Engineer: The target is a YaaL family protein from a Clostridiaceae bacterium.

Target sequence: MGAELVKYGPGNSIKPKSVKRPVFRRSRASAALTCEERHIIDAALRAKEEWLEAGINFEQVTDELLVDYYTYRMKACESKYTYFLRLAKTKGLSHYLQV

Starting minibinder sequence: MEEEEYWGKLFKKIVKEIRQILKEFGENNSKEPKKKLKFLSEVFYKDLKRLKKEIEKAKGSGDDEEFERLEKVFSDLYELLMILNLIMVNFDLD

The predicted pose of the binder on its target:
Amino acid sequence: MGAELVKYGPGNSIKPKSVKRPVFRRSRASAALTCEERHIIDAALRAKEEWLEAGINFEQVTDELLVDYYTYRMKACESKYTYFLRLAKTKGLSHYLQV
Amino acid sequence: MEEEEYWGKLFKKIVKEIRQILKEFGENNSKEPKKKLKFLSEVFYKDLKRLKKEIEKAKGSGDDEEFERLEKVFSDLYELLMILNLIMVNFDLD
Repeated sequence: MGAELVKYGPGNSIKPKSVKRPVFRRSRASAALTCEERHIIDAALRAKEEWLEAGINFEQVTDELLVDYYTYRMKACESKYTYFLRLAKTKGLSHYLQV
Repeated sequence: MEEEEYWGKLFKKIVKEIRQILKEFGENNSKEPKKKLKFLSEVFYKDLKRLKKEIEKAKGSGDDEEFERLEKVFSDLYELLMILNLIMVNFDLD
């Protein structure tokens, strides 16, 4: 079981590195994403994961300077996630990032 | 000792504020609801810091049941913060 569809949380296994798009693809929705599109999706997913990790670290640390550090880190990761999430939405990619 | 009830009430209050802000978006498409969402997000981080202090207090006193309950509250609030972020993104583009 476990549907190993873990692409909502740690979807880091995708690494397209081509600069070319397969614009020759026929199927639009099921076709391979362009390198730019996949980069945007990966960046958003990575930023969300970093935001979650910052929250875990924030919860675990006890030193007040580290608490302050992870507070700022959570805010920074949220801003990064917000940026890539908006970019994905503008390009019609939101359905890859639902959760 | 009403930390449990306090945090549960805070969670419900935040949900109500979000619903009210979304209603205001539906009634008039002004900038005030966006400002309210941003302010709520900033206050959210202050609430997380306060909750963390309560979690540390429960851990230091050896109250394992309260510690586990507060950690769950933390997780729930963090999920709510992520939902708030999605809402702000959806309305920032409009």

Analyst: All structures and binding effects here are computed predictions, not experimental measurements.

Engineer: What happens with binder mutations Y45D and G60Q in helix 2, plus D64K in helix 3?

Analyst: The mutant is a much poorer predicted binder than the start, with no reliable pose. Binder Y45 hydrogen-bonds to target W51 and E78 and packs against M74, K75 and E78, while the other two positions make no steady contact. A short aspartate near acidic E78 is the likeliest problem, though it isn't isolated.

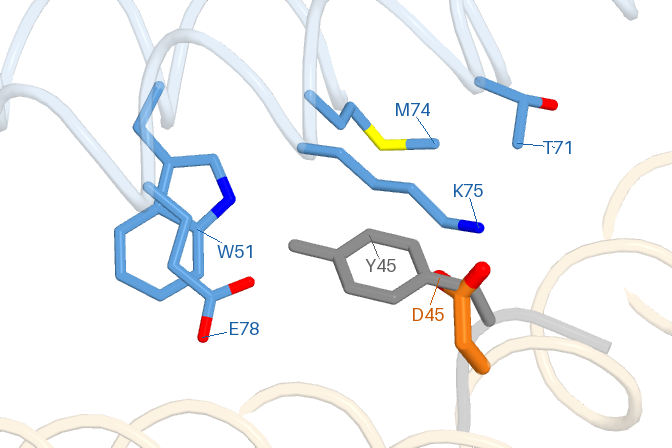
Y45D near target W51, M74, K75 and E78, with the old side chain gray, the new one orange and target residues blue. These views use one predicted model apiece and draw its polar contacts as dashes; the text goes by what most predictions agree on, which may be fewer bonds.

Engineer: What about L81I and M82A in helix 3, with L93R in the tail?

Analyst: That is inferior by the score, and can't be placed with confidence. Binder L81 and M82 both rest on target W51, M82 also touches target L52, and binder L93 lies against target K89. The mutations may thin the hydrophobic cover over the tryptophan.

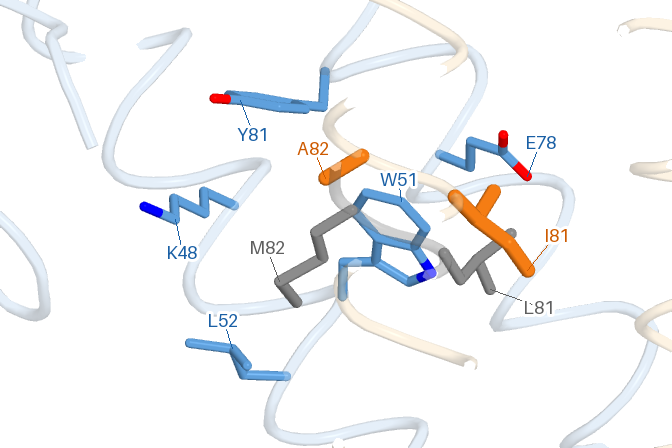
M82A and L81I beside target K48, W51 and L52.

Engineer: And F74H alone, in helix 3?

Analyst: It is far inferior by the score. Binder F74 lies against target F58 and E59, and with histidine no dependable pose emerges. A smaller, more polar ring presumably matches F58 poorly.

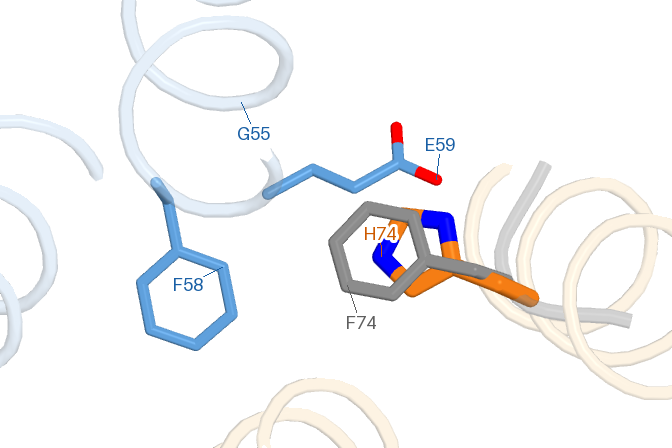
F74H beside target G55, F58 and E59.

Engineer: How do Y78L and L86E in helix 3 fare with D92E in the tail?

Analyst: They give a better predicted binder, which becomes the running best. Binder Y78 hydrogen-bonds to target W51 and packs broadly around it, whereas leucine simply rests on W51 in a shifted pose. Binder E86 keeps leucine's contacts with target L85 and V99, adding a salt bridge to K48 and a hydrogen bond to Y81. Binder E92 retains the salt bridge to target R86, and binder S41 and N85 gain hydrogen bonds to target E78. The new polar pairings plausibly help, but no single mutation can take the credit.

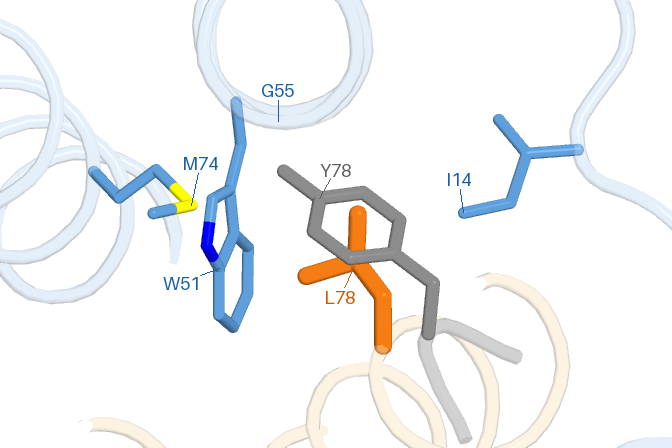
Y78L among target W51, G55 and M74.

Engineer: On that background, what does S75V in helix 3 do?

Analyst: It is superior by the score and is carried forward. Neither side chain touches the target steadily, so direct contacts don't explain the gain. The pose shifts and binder F74 picks up target G55, suggesting an indirect effect.

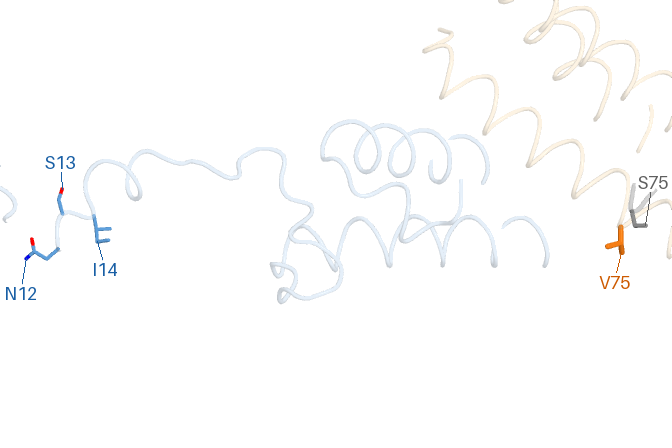
S75V with target N12, S13 and I14.

Engineer: Suppose helix 3 takes F74L, L81K and V89I.

Analyst: The result is a far poorer predicted binder. Binder L74 keeps target F58 and E59 but loses G55. Binder K81 still touches target W51 and adds a salt bridge to E78, while binder I89 keeps target L85 but trades T82, R86 and K89 for Y81. The pose moves, and the added charge pairing apparently can't make up for the altered packing.

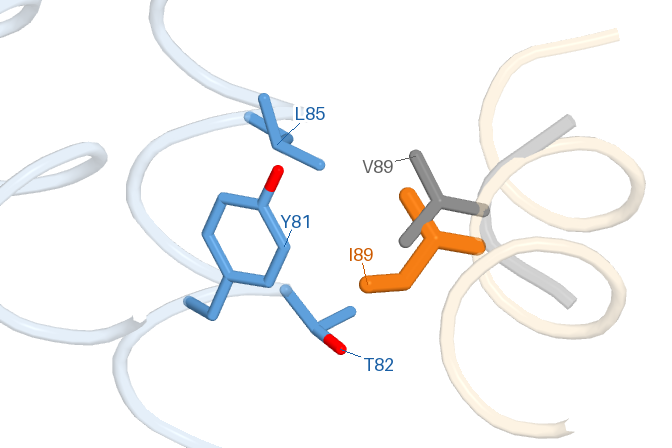
V89I beside target Y81, T82 and L85.

Engineer: What of F74W, L81F and E86S in helix 3, with D94G in the tail?

Analyst: By the score it is far inferior, and its placement is uncertain. Serine gives up binder E86's salt bridge to target K48, and the larger side chains may crowd target F58 and W51. Binder D94 has no steady contact to lose at this stage.

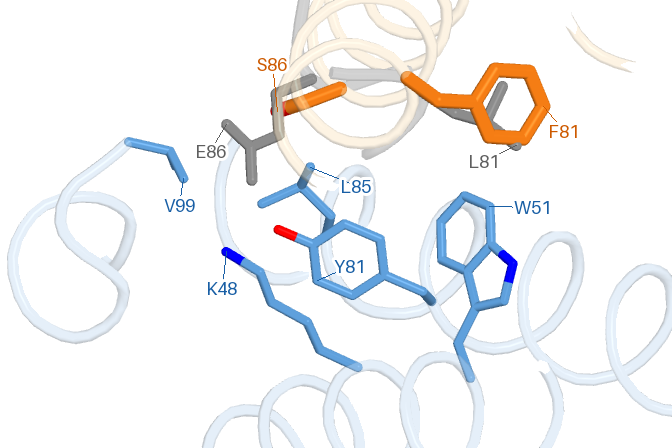
E86S and L81F near target K48, W51 and Y81.

Engineer: And Y45I in helix 2, with E71N, L78M and N90W in helix 3?

Analyst: This is a much poorer predicted binder. Binder N71 removes a like charge near target E59, M78 spreads across target W51, L52, G55 and M74, and binder W90 stays on target K89. But in the shifted pose, binder I45 loses tyrosine's hold on target M74, K75 and E78, which may outweigh the rest.

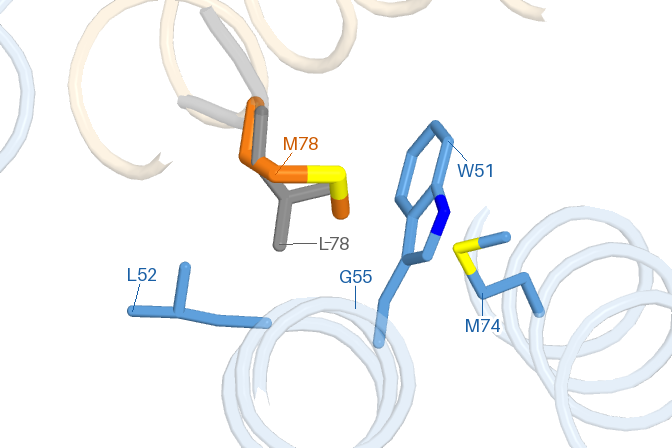
L78M among target W51, L52, G55 and M74.

Engineer: How about K52H in helix 2, L78V and M82Y in helix 3, and D94Q?

Analyst: It comes out far inferior by the score, with no trustworthy pose. Binder K52 hydrogen-bonds to the backbone of target E59 and V61, which histidine may be too short to reach. Binder L78 and M82 both meet target L52, so reshaping them together could also spoil the fit.

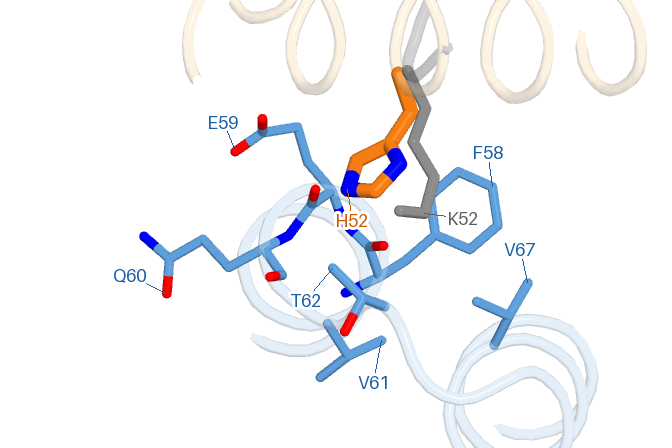
K52H beside target F58, E59 and V61.

Engineer: What do E71I, L78K and N85R do in helix 3?

Analyst: They make a far poorer predicted binder that doesn't dock convincingly. Binder L78 sits against target L52 and G55, and binder N85 against target W51 and E78. Long, positive side chains are probably hard to accommodate around this largely hydrophobic patch.

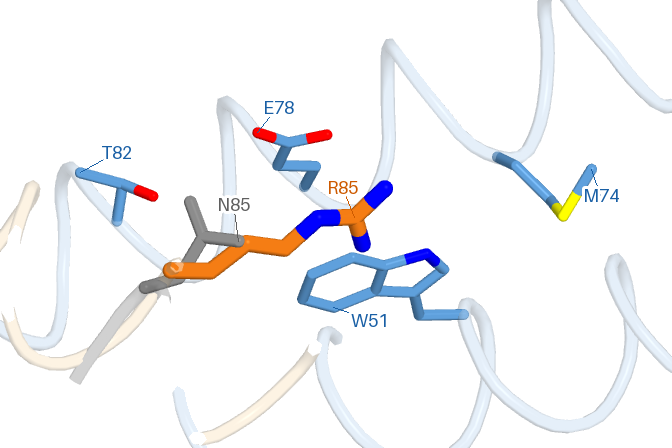
N85R near target W51, E78 and T82.

Engineer: What about K49Y in helix 2, K72H and N90K in helix 3, and E92S in the tail?

Analyst: This mutant is superior by the score and becomes the running best. Binder Y49 keeps lysine's contact with target F58, adds V67 and hydrogen-bonds to E64. As the pose shifts, binder K53 forms a salt bridge with that same glutamate. Binder K90 hydrogen-bonds to target K89 through the backbone, losing asparagine's packing, and binder S92 also bonds to K89, where E92 no longer has a steady partner. Position 72 has no steady contact either way. Either end of the interface could account for the gain.

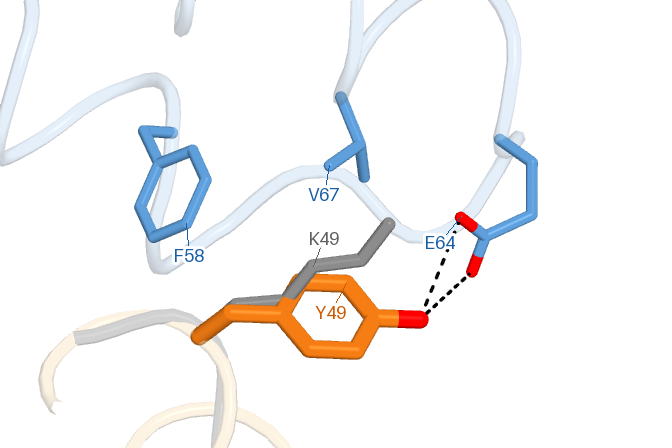
K49Y beside target F58, E64 and V67.

Engineer: From there, what does I87H in helix 3 do?

Analyst: It yields a poorer predicted binder. The pose shifts, but neither residue consistently touches the target, so the contacts leave this unexplained.

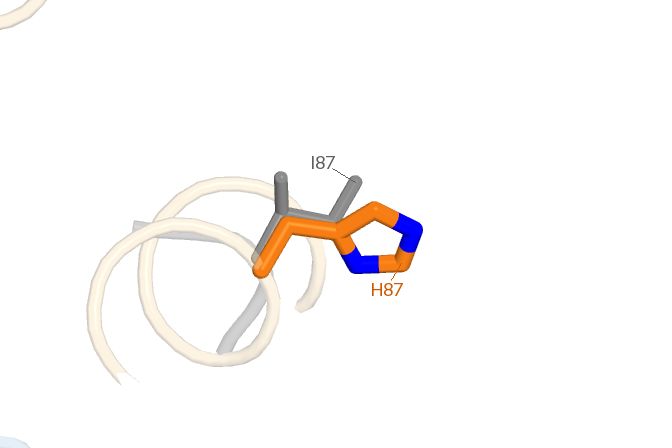
I87H, with no target residue near enough to draw.

Engineer: And D94N, in the tail?

Analyst: It is about level by the score, so the running best stands. Binder D94 now rests on target T82 and forms a salt bridge with R86, while asparagine only grazes them. That bridge seems to contribute little.

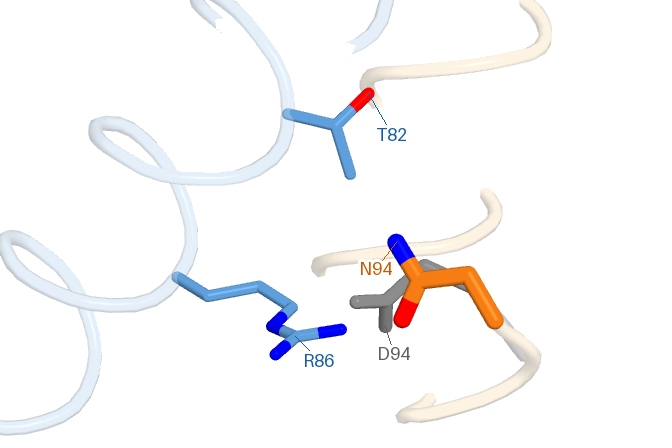
D94N beside target T82 and R86.

Engineer: How does L48H in helix 2 fare?

Analyst: It is a much poorer predicted binder, lacking a reliable pose. Binder L48 only brushes target F58, too little to explain the drop. Leucine may instead support the packing of the binder's own helices.

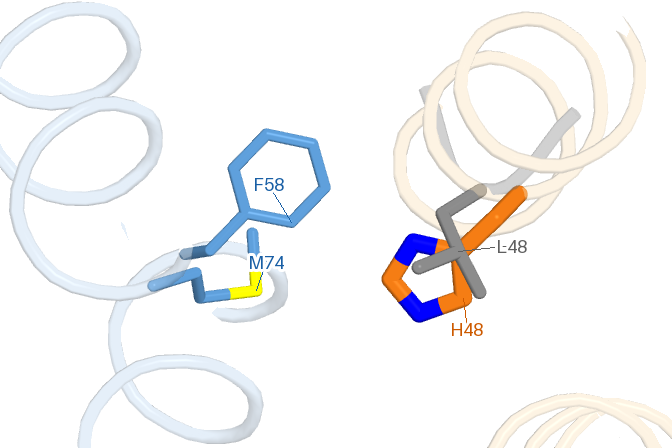
L48H near target F58 and M74.

Engineer: What about K12R in helix 1, with F74Y and N85V in helix 3?

Analyst: Predicted binding is roughly unchanged, and the mutations aren't kept. Binder Y74 loses target F58 but hydrogen-bonds to the backbone of G55. Binder V85 exchanges hydrogen bonds with target E78 and T82 for wider packing that includes Y81. Position 12 has no steady contact. Gains and losses may cancel.

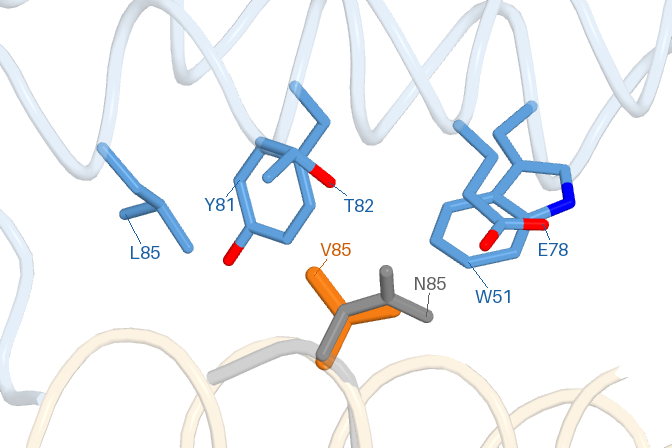
N85V among target W51, E78, Y81 and T82.

Engineer: And L81A by itself, in helix 3?

Analyst: That is far inferior by the score. Alanine still touches target W51, but the pose shifts: binder Y49 and K53 lose their bonds to target E64, and binder K52 loses its bond to the backbone of target F58. Leucine's bulk appears to set how the whole binder sits.

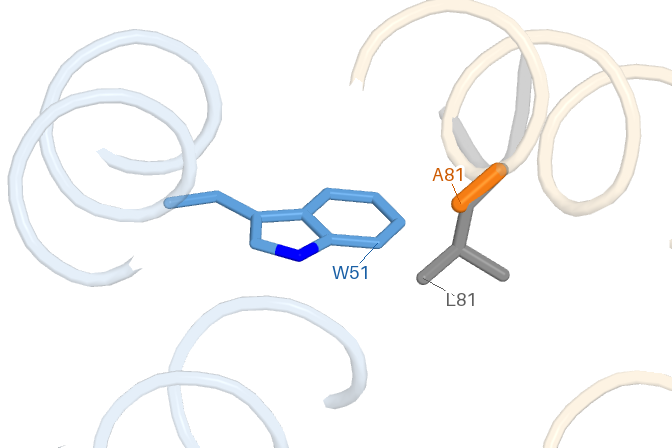
L81A against target W51.

Engineer: What happens with K12E in helix 1, P33A in helix 2 and M82I in helix 3?

Analyst: The mutant is a poorer predicted binder. Binder I82 meets target K48, W51 and L52 as methionine does, and the other two positions have no steady partners. However, binder S41 and N85 lose hydrogen bonds to target E78, and binder L78 leaves target W51. Isoleucine's branching might disturb its neighbours, though the other mutations could contribute.

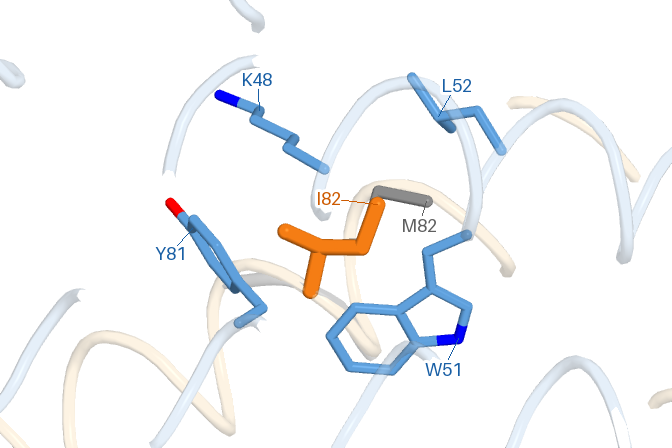
M82I beside target K48, W51 and L52.

Engineer: How about L48F in helix 2, with F74M, I83V and K90H in helix 3?

Analyst: It is far inferior by the score, and no pose is convincing. In the running best, binder L48 grazes target F58 and binder F74 packs against it, so changing both may upset that patch. Binder I83's contact with target Y8 and K90's backbone bond to target K89 could also be affected.

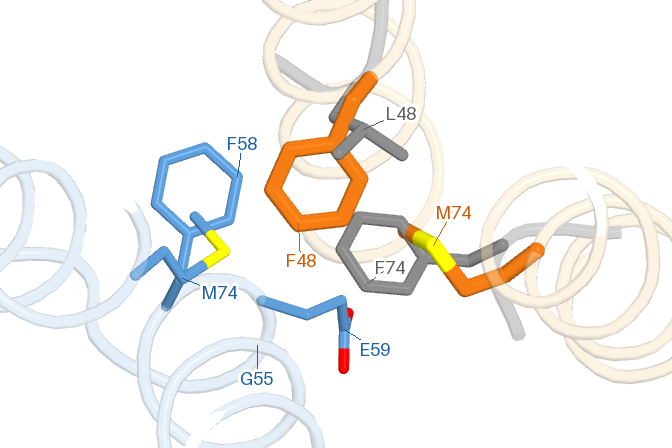
F74M and L48F near target G55, F58, E59 and M74.

Engineer: Which design is best overall?

Analyst: The one carrying K49Y, K72H, S75V, Y78L, L86E, N90K and D92S. It is a far better predicted binder than the start, with a confidently modelled interface.

Final sequence: MEEEEYWGKLFKKIVKEIRQILKEFGENNSKEPKKKLKFLSEVFYKDLYRLKKEIEKAKGSGDDEEFERLEHVFVDLLELLMILNEIMVKFSLD

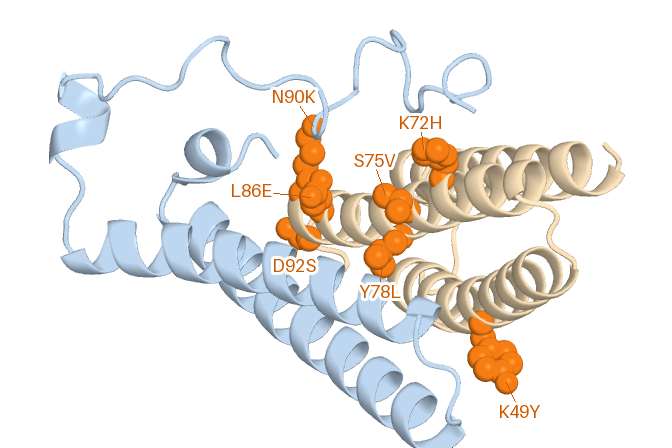
The final complex, with the target pale blue, the binder pale orange and side chains that differ from the start as orange spheres.

Engineer: So what does this target want from a binder?

Analyst: The predictions favor well-fitted hydrophobic side chains over target W51, L52 and F58: binder L78, L81, M82 and F74, with single mutations supporting L81 and F74. Tyrosine at 74 is tolerated in one combination. Binder V89 extends the packing to target L85, and V75 seems to help indirectly.

Around that core, they favor side chains that both pack and make polar bonds: binder Y45 at target E78, Y49 at target E64, K52 along the target backbone near E59, and binder E86 at target K48 and Y81. That evidence comes from combined mutations, so it is less certain.

They disfavor shrinking binder L81 and placing histidine at 48, 74 or 87. Combinations that remove Y45 or put lysine at 78 or 81 also fare badly, even when a new salt bridge appears.